Mutating a nanobody against a RelE/ParE family toxin

The site on this target, a type II toxin-antitoxin system RelE/ParE family toxin from Lachnospiraceae, posed a problem of mixed chemistry. It was a largely helical surface where small alanine, threonine and valine side chains lay among lysines and an aspartate. A binder had to cover the nonpolar patches while leaving the nearby charges either paired or exposed to water. All structures and binding outcomes here were predicted by computation, and none was measured in an experiment.

Target sequence: MNYKIVYSPVAVADMGQAWDEIYEASVDFDIADNYIADLRAKLKTVSKCPKTGERLYYEGIFTGIYYVSHKKYSAFYRIRDGRIEVGRVLYNRSEHISIVIKSMDEE

Starting nanobody, of 116 residues: QVQLQESGGGLVQAGGSLRLSCVASGRIYSTDLNVWFRQAPGKERKFVAAITLSVTNYAESVKGRFTISRDNAKNTVHLQMNSLKPEDTAVYYCHSEPEYSDNEYWGKGTQVTVSS

Structure prediction before any mutation:
Amino acid sequence: MNYKIVYSPVAVADMGQAWDEIYEASVDFDIADNYIADLRAKLKTVSKCPKTGERLYYEGIFTGIYYVSHKKYSAFYRIRDGRIEVGRVLYNRSEHISIVIKSMDEE
Amino acid sequence: QVQLQESGGGLVQAGGSLRLSCVASGRIYSTDLNVWFRQAPGKERKFVAAITLSVTNYAESVKGRFTISRDNAKNTVHLQMNSLKPEDTAVYYCHSEPEYSDNEYWGKGTQVTVSS
């Protein structure tokens, strides 16, 4: 099945921040644009089988959150109701795991 | 309106290699999603690999052995299959989804048989 990809407002803001960080490092608009485009495209490559994404574990337990990575950035998503719901897009840092879990934890 | 035609299948011994090609009757754009699926007899069609822009994704069972690529100038998508195993035996289908359309296209499939 083809899953629809939806980005939360926070994930959109995250991508804008990632773009700024990539631009600051490269000083090249095309590098930043292509980087974000490739990250979005990586999500599209899992749309036919969303469970092929990497699984996010916390203290050895699967959180129910999946992610894809392109170079140094990861997009974190949940699979719900035929959708890939992208909640965060963050630089690959271990301290971001708790941020991802807290921001994407819905009670 | 787009027609997809697979080729390159056949009989190969375990450990061998095959290269599948999928030629489109129309232009392939870098933003199109191109996918290989496979279907063993009596089984569901399963995802193998996908490509769009410069990024790829693979089913776990084929990672490190299969490589998807495409040549947009020749409207062709490839699947390089190395270290083939008997469980790779299936009909392989080429699939395409244009970025700006809800249309999806399927080839008729090419048989790959891996003997032990």

Residues were numbered sequentially along each chain, with no antibody numbering scheme. In the starting model, the nanobody's CDR2 lay along the target's helical stretch from A37 to V46. The binder's L33 in CDR1, F37 in the framework, and H95, E97 and E104 in CDR3 gathered around the target's loop residue K48. Each candidate was made from the template, meaning the best design so far, and was compared with it.

Candidate 1. L33→I with L53→E was predicted to weaken binding greatly. In the template, the binder's L33 lay against the target's K44 and K48, and its L53 in CDR2 covered the target's A37 and A41. The candidate could not be placed on the target with confidence. Glutamate probably suited the alanine patch poorly, and isoleucine branches closer to the backbone than leucine, but the two effects could not be separated.

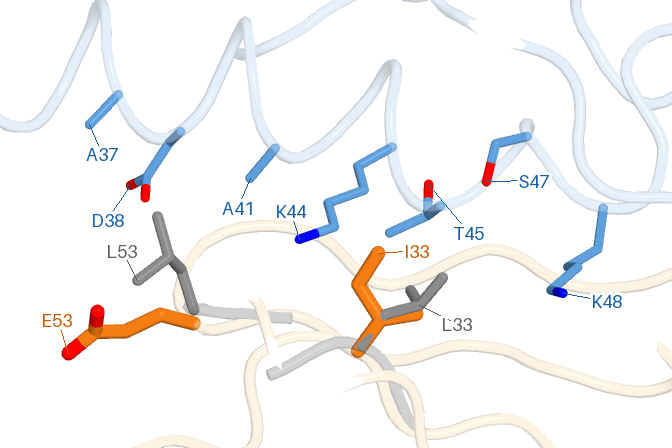
L33→I and L53→E overlaid on the template's pose near target A37, A41, K44 and K48, with old side chains in gray, new ones in orange and target residues in blue. Throughout, dashed lines are the polar contacts of just the one model drawn; the description keeps to bonds found in a majority of the models.

Candidate 2. L33→D with T56→A scored far below the template. Aspartate might have seemed a good partner for the target's K44 and K48, but it removed the hydrocarbon surface that leucine had offered them. The binder's T56 in CDR2 had hydrogen-bonded to the target's K42 through the backbone, a bond that alanine could in principle keep. No reliable pose emerged to show whether it did.

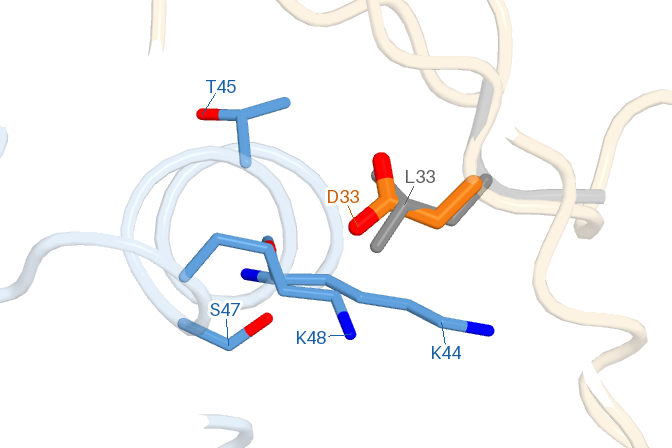
L33→D superimposed on the template's pose, beside target K44, T45 and K48.

Candidate 3. A50→L with S54→I, both in CDR2, was predicted to impair binding severely. The binder's A50 had rested against the target's T45, and its S54 had formed a hydrogen bond with the target's D38. The model gave no trustworthy arrangement for the new complex. Leucine may have crowded the helix, while isoleucine had no hydroxyl to offer the carboxylate.

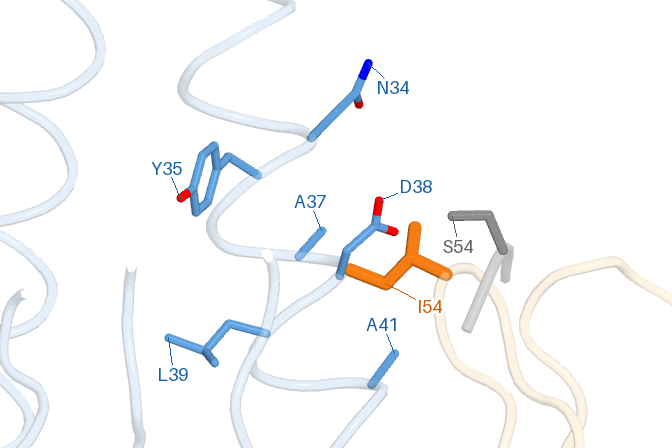
S54→I laid onto the template's pose, with target A37, D38 and A41 nearby.

Candidate 4. With S54→G and Y58→W, the nanobody was predicted to bind much worse. Glycine removed the side chain that had bonded to the target's D38, and tryptophan enlarged a CDR2 residue that had only grazed the target's T52. The new pose was uncertain. Loss of the serine hydroxyl was a plausible cause, though the added bulk or a looser loop could have contributed.

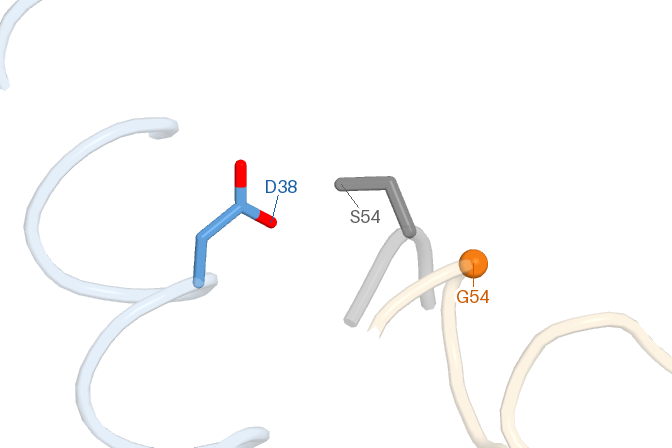
S54→G beside target D38.

Candidate 5. A50→R alone was predicted to diminish binding sharply. The binder's alanine had fitted its methyl group against the target's T45, and with arginine no dependable pose was found. Arginine also brought positive charge toward a lysine-rich surface. Since the candidate carrying leucine here had also scored poorly, lack of room was the simplest explanation common to both.

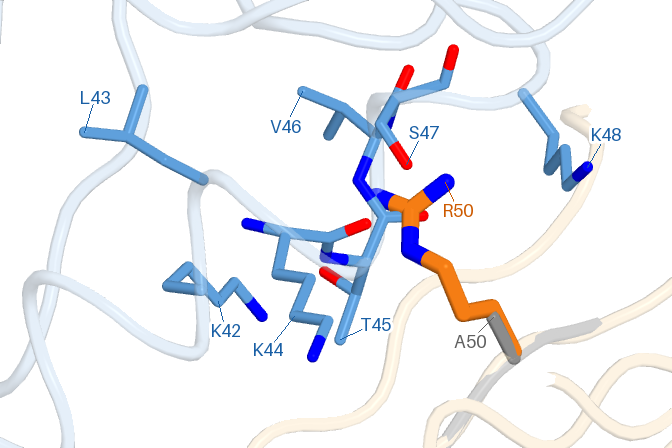
A50→R overlaid on the template's pose, facing target K44, T45, V46 and K48.

Candidate 6. L53→I with S54→Y scored well below the template. These neighbouring binder residues had covered the target's A37 and A41 and bonded to its D38, and their replacements left the docking unresolved. Isoleucine kept the nonpolar character but changed the shape. Tyrosine kept a hydroxyl but held it at the far end of a large ring, probably too far out to reproduce the serine's bond.

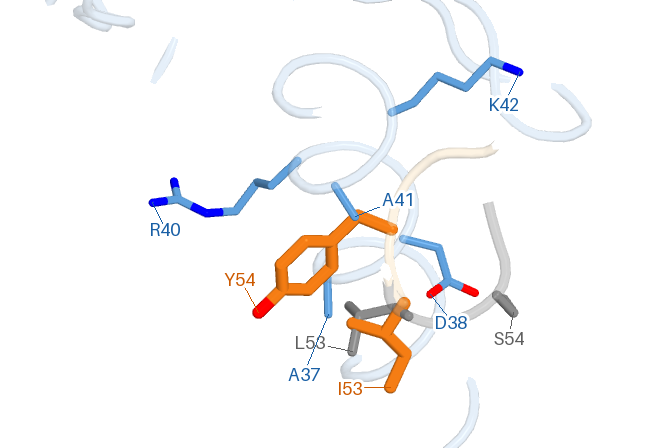
L53→I and S54→Y superimposed on the template's pose, near target A37, D38 and A41.

Candidate 7. L33→M with L53→F was predicted to weaken binding by a wide margin. The binder's leucines had met the target's K44 and K48 on one side and its A37 and A41 on the other. Both replacements were hydrophobic, yet the complex was not modelled with confidence. This suggested that shape mattered as well as hydrophobicity at one or both positions.

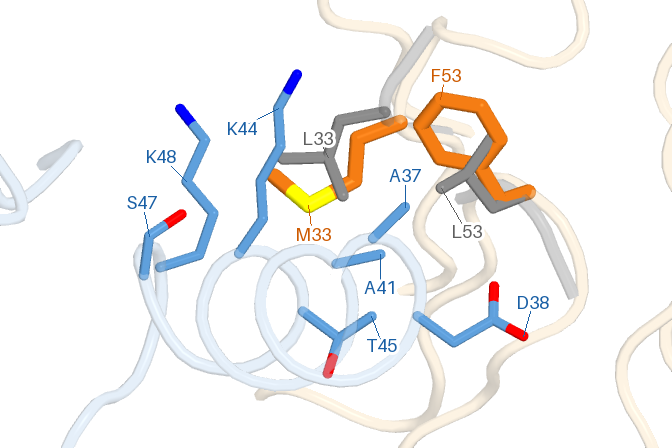
L33→M and L53→F, with target A37, A41, K44 and K48.

Candidate 8. L53→G on its own was predicted to impair binding greatly. It stripped away the side chain that had covered the target's A37 and A41, and no convincing pose remained. This isolated the binder's position 53 as sensitive. Two alanines on a helix leave a shallow nonpolar patch that leucine can fill, and glycine presumably left it bare while also making CDR2 more flexible.

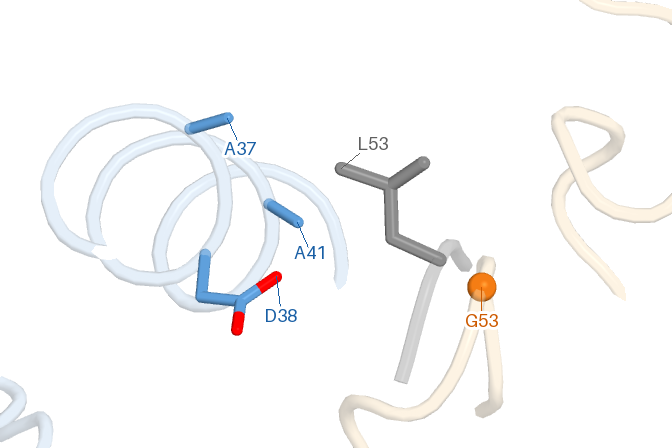
L53→G opposite target A37, D38 and A41.

Candidate 9. The pair I51→Y and Y58→G scored far below the template. These CDR2 residues had made only slight contact, the binder's I51 with the target's T45 and its Y58 with the target's T52. The new pose was unreliable, and such marginal contacts did not explain the size of the loss. One possibility was that the original residues supported the shape of CDR2.

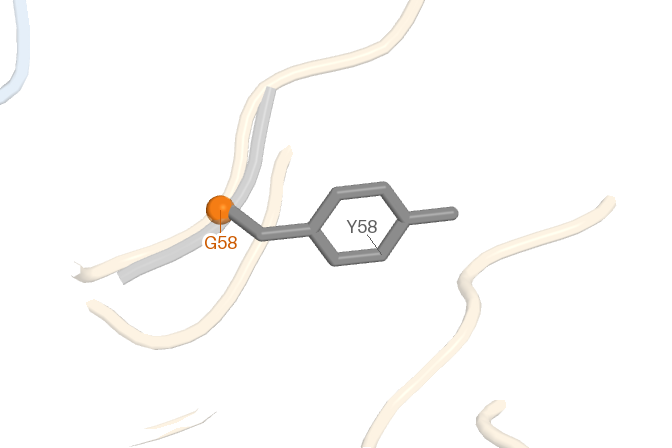
Y58→G, with no target residue close enough to be drawn.

Candidate 10. E97→Y with E99→N, both in CDR3, was predicted to diminish binding substantially. The binder's E97 had lain against the target's K48, formed a salt bridge with it and hydrogen-bonded to the target's N2. Its E99 had merely brushed the target's K44. The candidate had no well-defined pose. Removing two negative charges near lysines was a likely cause, with E97 the stronger suspect given its contacts.

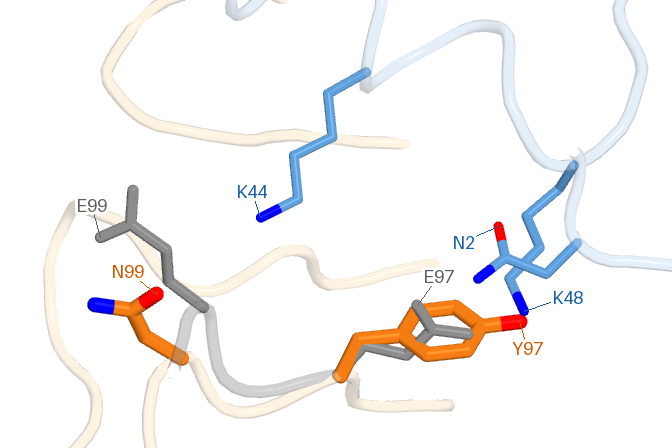
E97→Y and E99→N laid onto the template's pose, near target N2, K44 and K48.

Candidate 11. Carrying L33→P and V35→F, the nanobody was predicted to bind far worse. Both CDR1 residues had faced the target's K48, the leucine closely and the valine only lightly. The model could not settle on a placement for the candidate. Proline may have distorted the binder's backbone, and phenylalanine may have taken up space that the lysine needed.

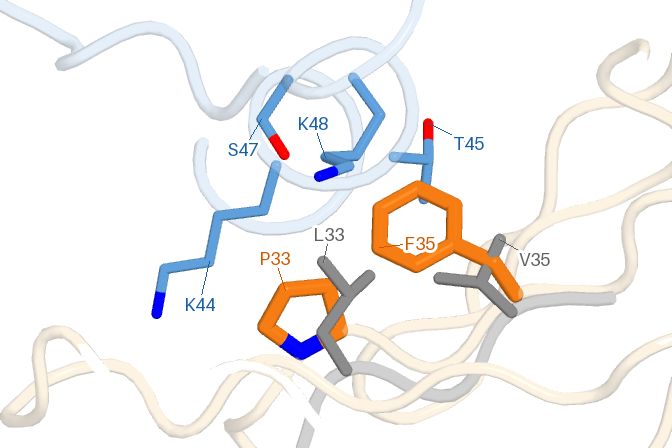
L33→P and V35→F beside target K44, T45 and K48.

Candidate 12. L53→T with E97→D was predicted to weaken binding. Threonine offered the target's A37 and A41 a smaller, more polar surface than leucine had. Aspartate kept the charge of E97 but was one methylene shorter, which may have made the target's K48 and N2 harder to reach. The pose was again too uncertain to test either idea.

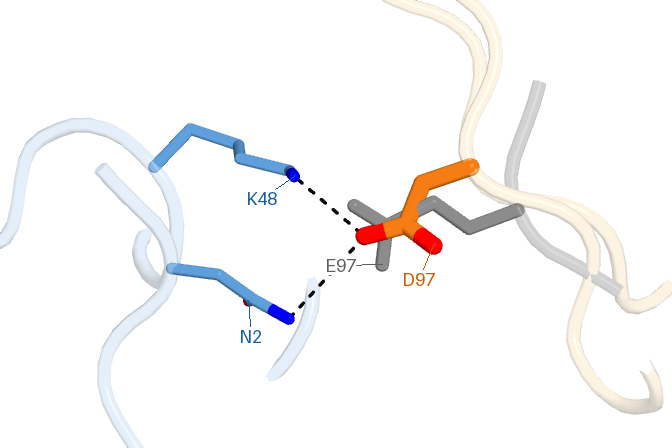
E97→D near target N2 and K48.

Candidate 13. T31→S with T52→G scored much lower than the template. The binder's T31 in CDR1 had just reached the target's K44, while its T52 in CDR2 had sat against the target's A41 and K44. No credible pose was obtained. Glycine may have left CDR2 too flexible or too sparsely filled, although a contribution from the serine could not be excluded.

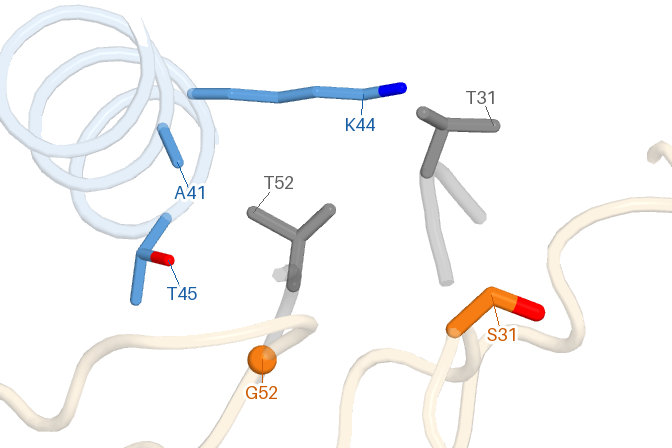
T31→S and T52→G, with target A41, K44 and T45.

Candidate 14. L33→A with T52→A was predicted to impair binding. The binder's A33 still met the target's K44 but no longer its K48, and A52 only skimmed the target's A41 and T45. The surroundings of K48 rearranged: it gained contact with the binder's V35 and F47, but lost contact with F37 and its hydrogen bond to H95. The new contacts apparently did not make up for those lost. The starting design remained the template.

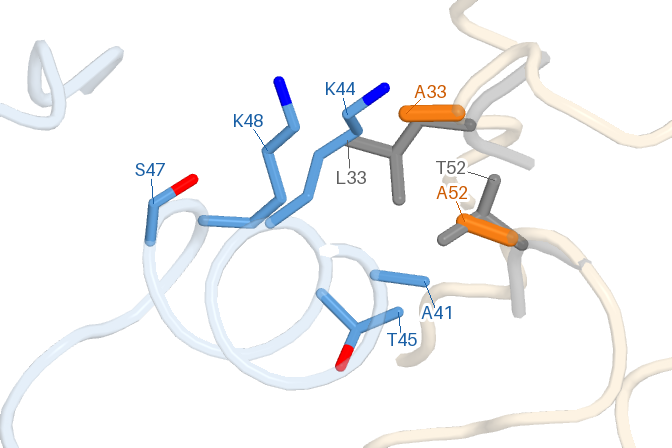
L33→A and T52→A facing target A41, K44, T45 and K48.

Candidate 15. Y100→S with N103→A was predicted to improve binding. Neither CDR3 position had a persistent contact with the target, before or after, so direct contacts did not explain the gain. The smaller side chains may have changed the loop's preferred shape, but neither was tested alone. Both mutations were carried forward in the new template.

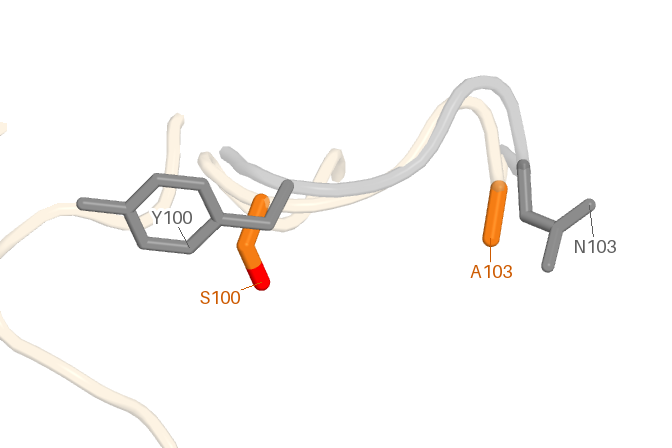
Y100→S and N103→A, with no target residue near enough to be drawn.

Candidate 16. L33→V with L53→E scored far below the template. In this template the binder's L33 rested on the target's K44, and L53 still covered the target's A37 and A41. The candidate could not be docked with any certainty. As in candidate 1, it combined a β-branched residue at 33 with a carboxylate facing a nonpolar patch near the target's D38, and either could have been responsible. The template was unchanged.

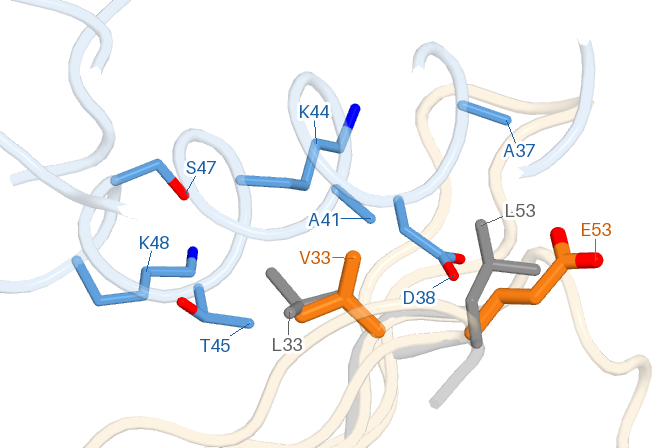
L33→V and L53→E overlaid on the template's pose, near target A37, D38, A41 and K44.

Candidate 17. T52→A alone was predicted to strengthen binding. The binder's threonine had pressed against the target's A41, whereas alanine made only light contact with the target's A41 and T45. A smaller residue may have let CDR2 settle more comfortably on the helix, without the flexibility that glycine would bring. The result pointed to L33→A as the likely liability in candidate 14, although the templates differed. This candidate became the template.

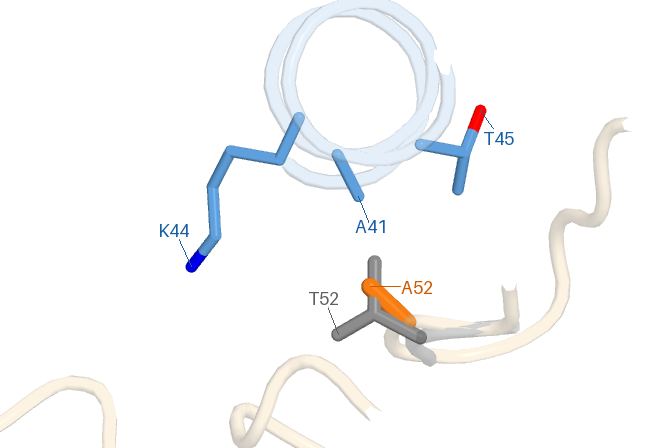
T52→A beside target A41, K44 and T45.

Candidate 18. T31→A with S54→T was predicted to boost binding. The binder's T31 had formed a backbone hydrogen bond with the target's K44 in this template, and A31 only grazed that lysine. T54 kept the hydrogen bond to the target's D38 and also nestled against it, while the binder's V55 lost its contact with D38. Threonine plausibly suited this position by adding a methyl group while keeping the hydroxyl close to the backbone, as the earlier isoleucine, glycine and tyrosine could not. The credit could not be assigned to either mutation, and both were kept.

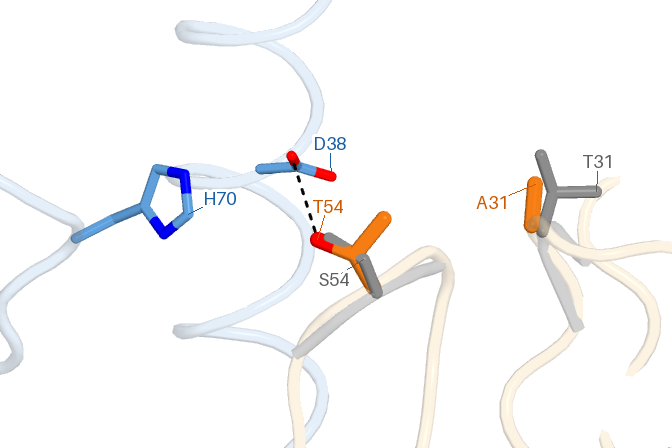
S54→T and T31→A, with target D38 and H70.

Candidate 18 was the best design overall. It carried T31→A, T52→A, S54→T, Y100→S and N103→A, scored far above the starting nanobody, and had a confidently modelled interface.

Final sequence: QVQLQESGGGLVQAGGSLRLSCVASGRIYSADLNVWFRQAPGKERKFVAAIALTVTNYAESVKGRFTISRDNAKNTVHLQMNSLKPEDTAVYYCHSEPESSDAEYWGKGTQVTVSS

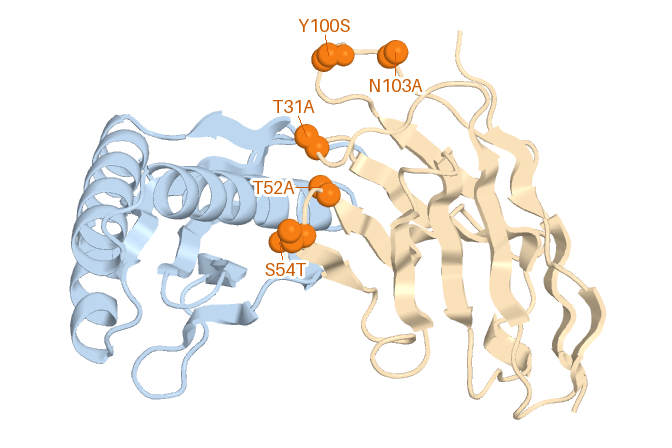
The whole final complex, with the target in pale blue, the binder in pale orange and the side chains that differ from the start as orange spheres.

For this target, the predictions favored a CDR2 fitted closely to the helix. The binder's L53 covered the target's A37 and A41, a small A50 faced its T45, and alanine was preferred to threonine at binder position 52. A short hydroxyl side chain at 54, threonine in the best design, met the target's D38. The binder's V55 lay against the target's A41 and K42, and T56 made a backbone hydrogen bond with K42. The binder's N57, never mutated, contacted the target's V46 and hydrogen-bonded to its T52 and the backbone of its T45.

Around the target's lysines, the predictions favored nonpolar surface together with a carboxylate. The binder's L33 rested on K44, while its V35, F37 and F47 surrounded K48 and its E97 supplied the salt bridge. F47 also reached the target's C49 and T52. Away from the interface, serine at binder position 100 and alanine at 103 were favored as a pair.

The clearest things to avoid were arginine at binder position 50 and glycine at 53, each predicted to be very costly alone. Paired mutations argued, less conclusively, against other bulk at 50, any tested replacement of L33, L53 or E97, glycine at 52, and bulky or hydroxyl-free residues at 54.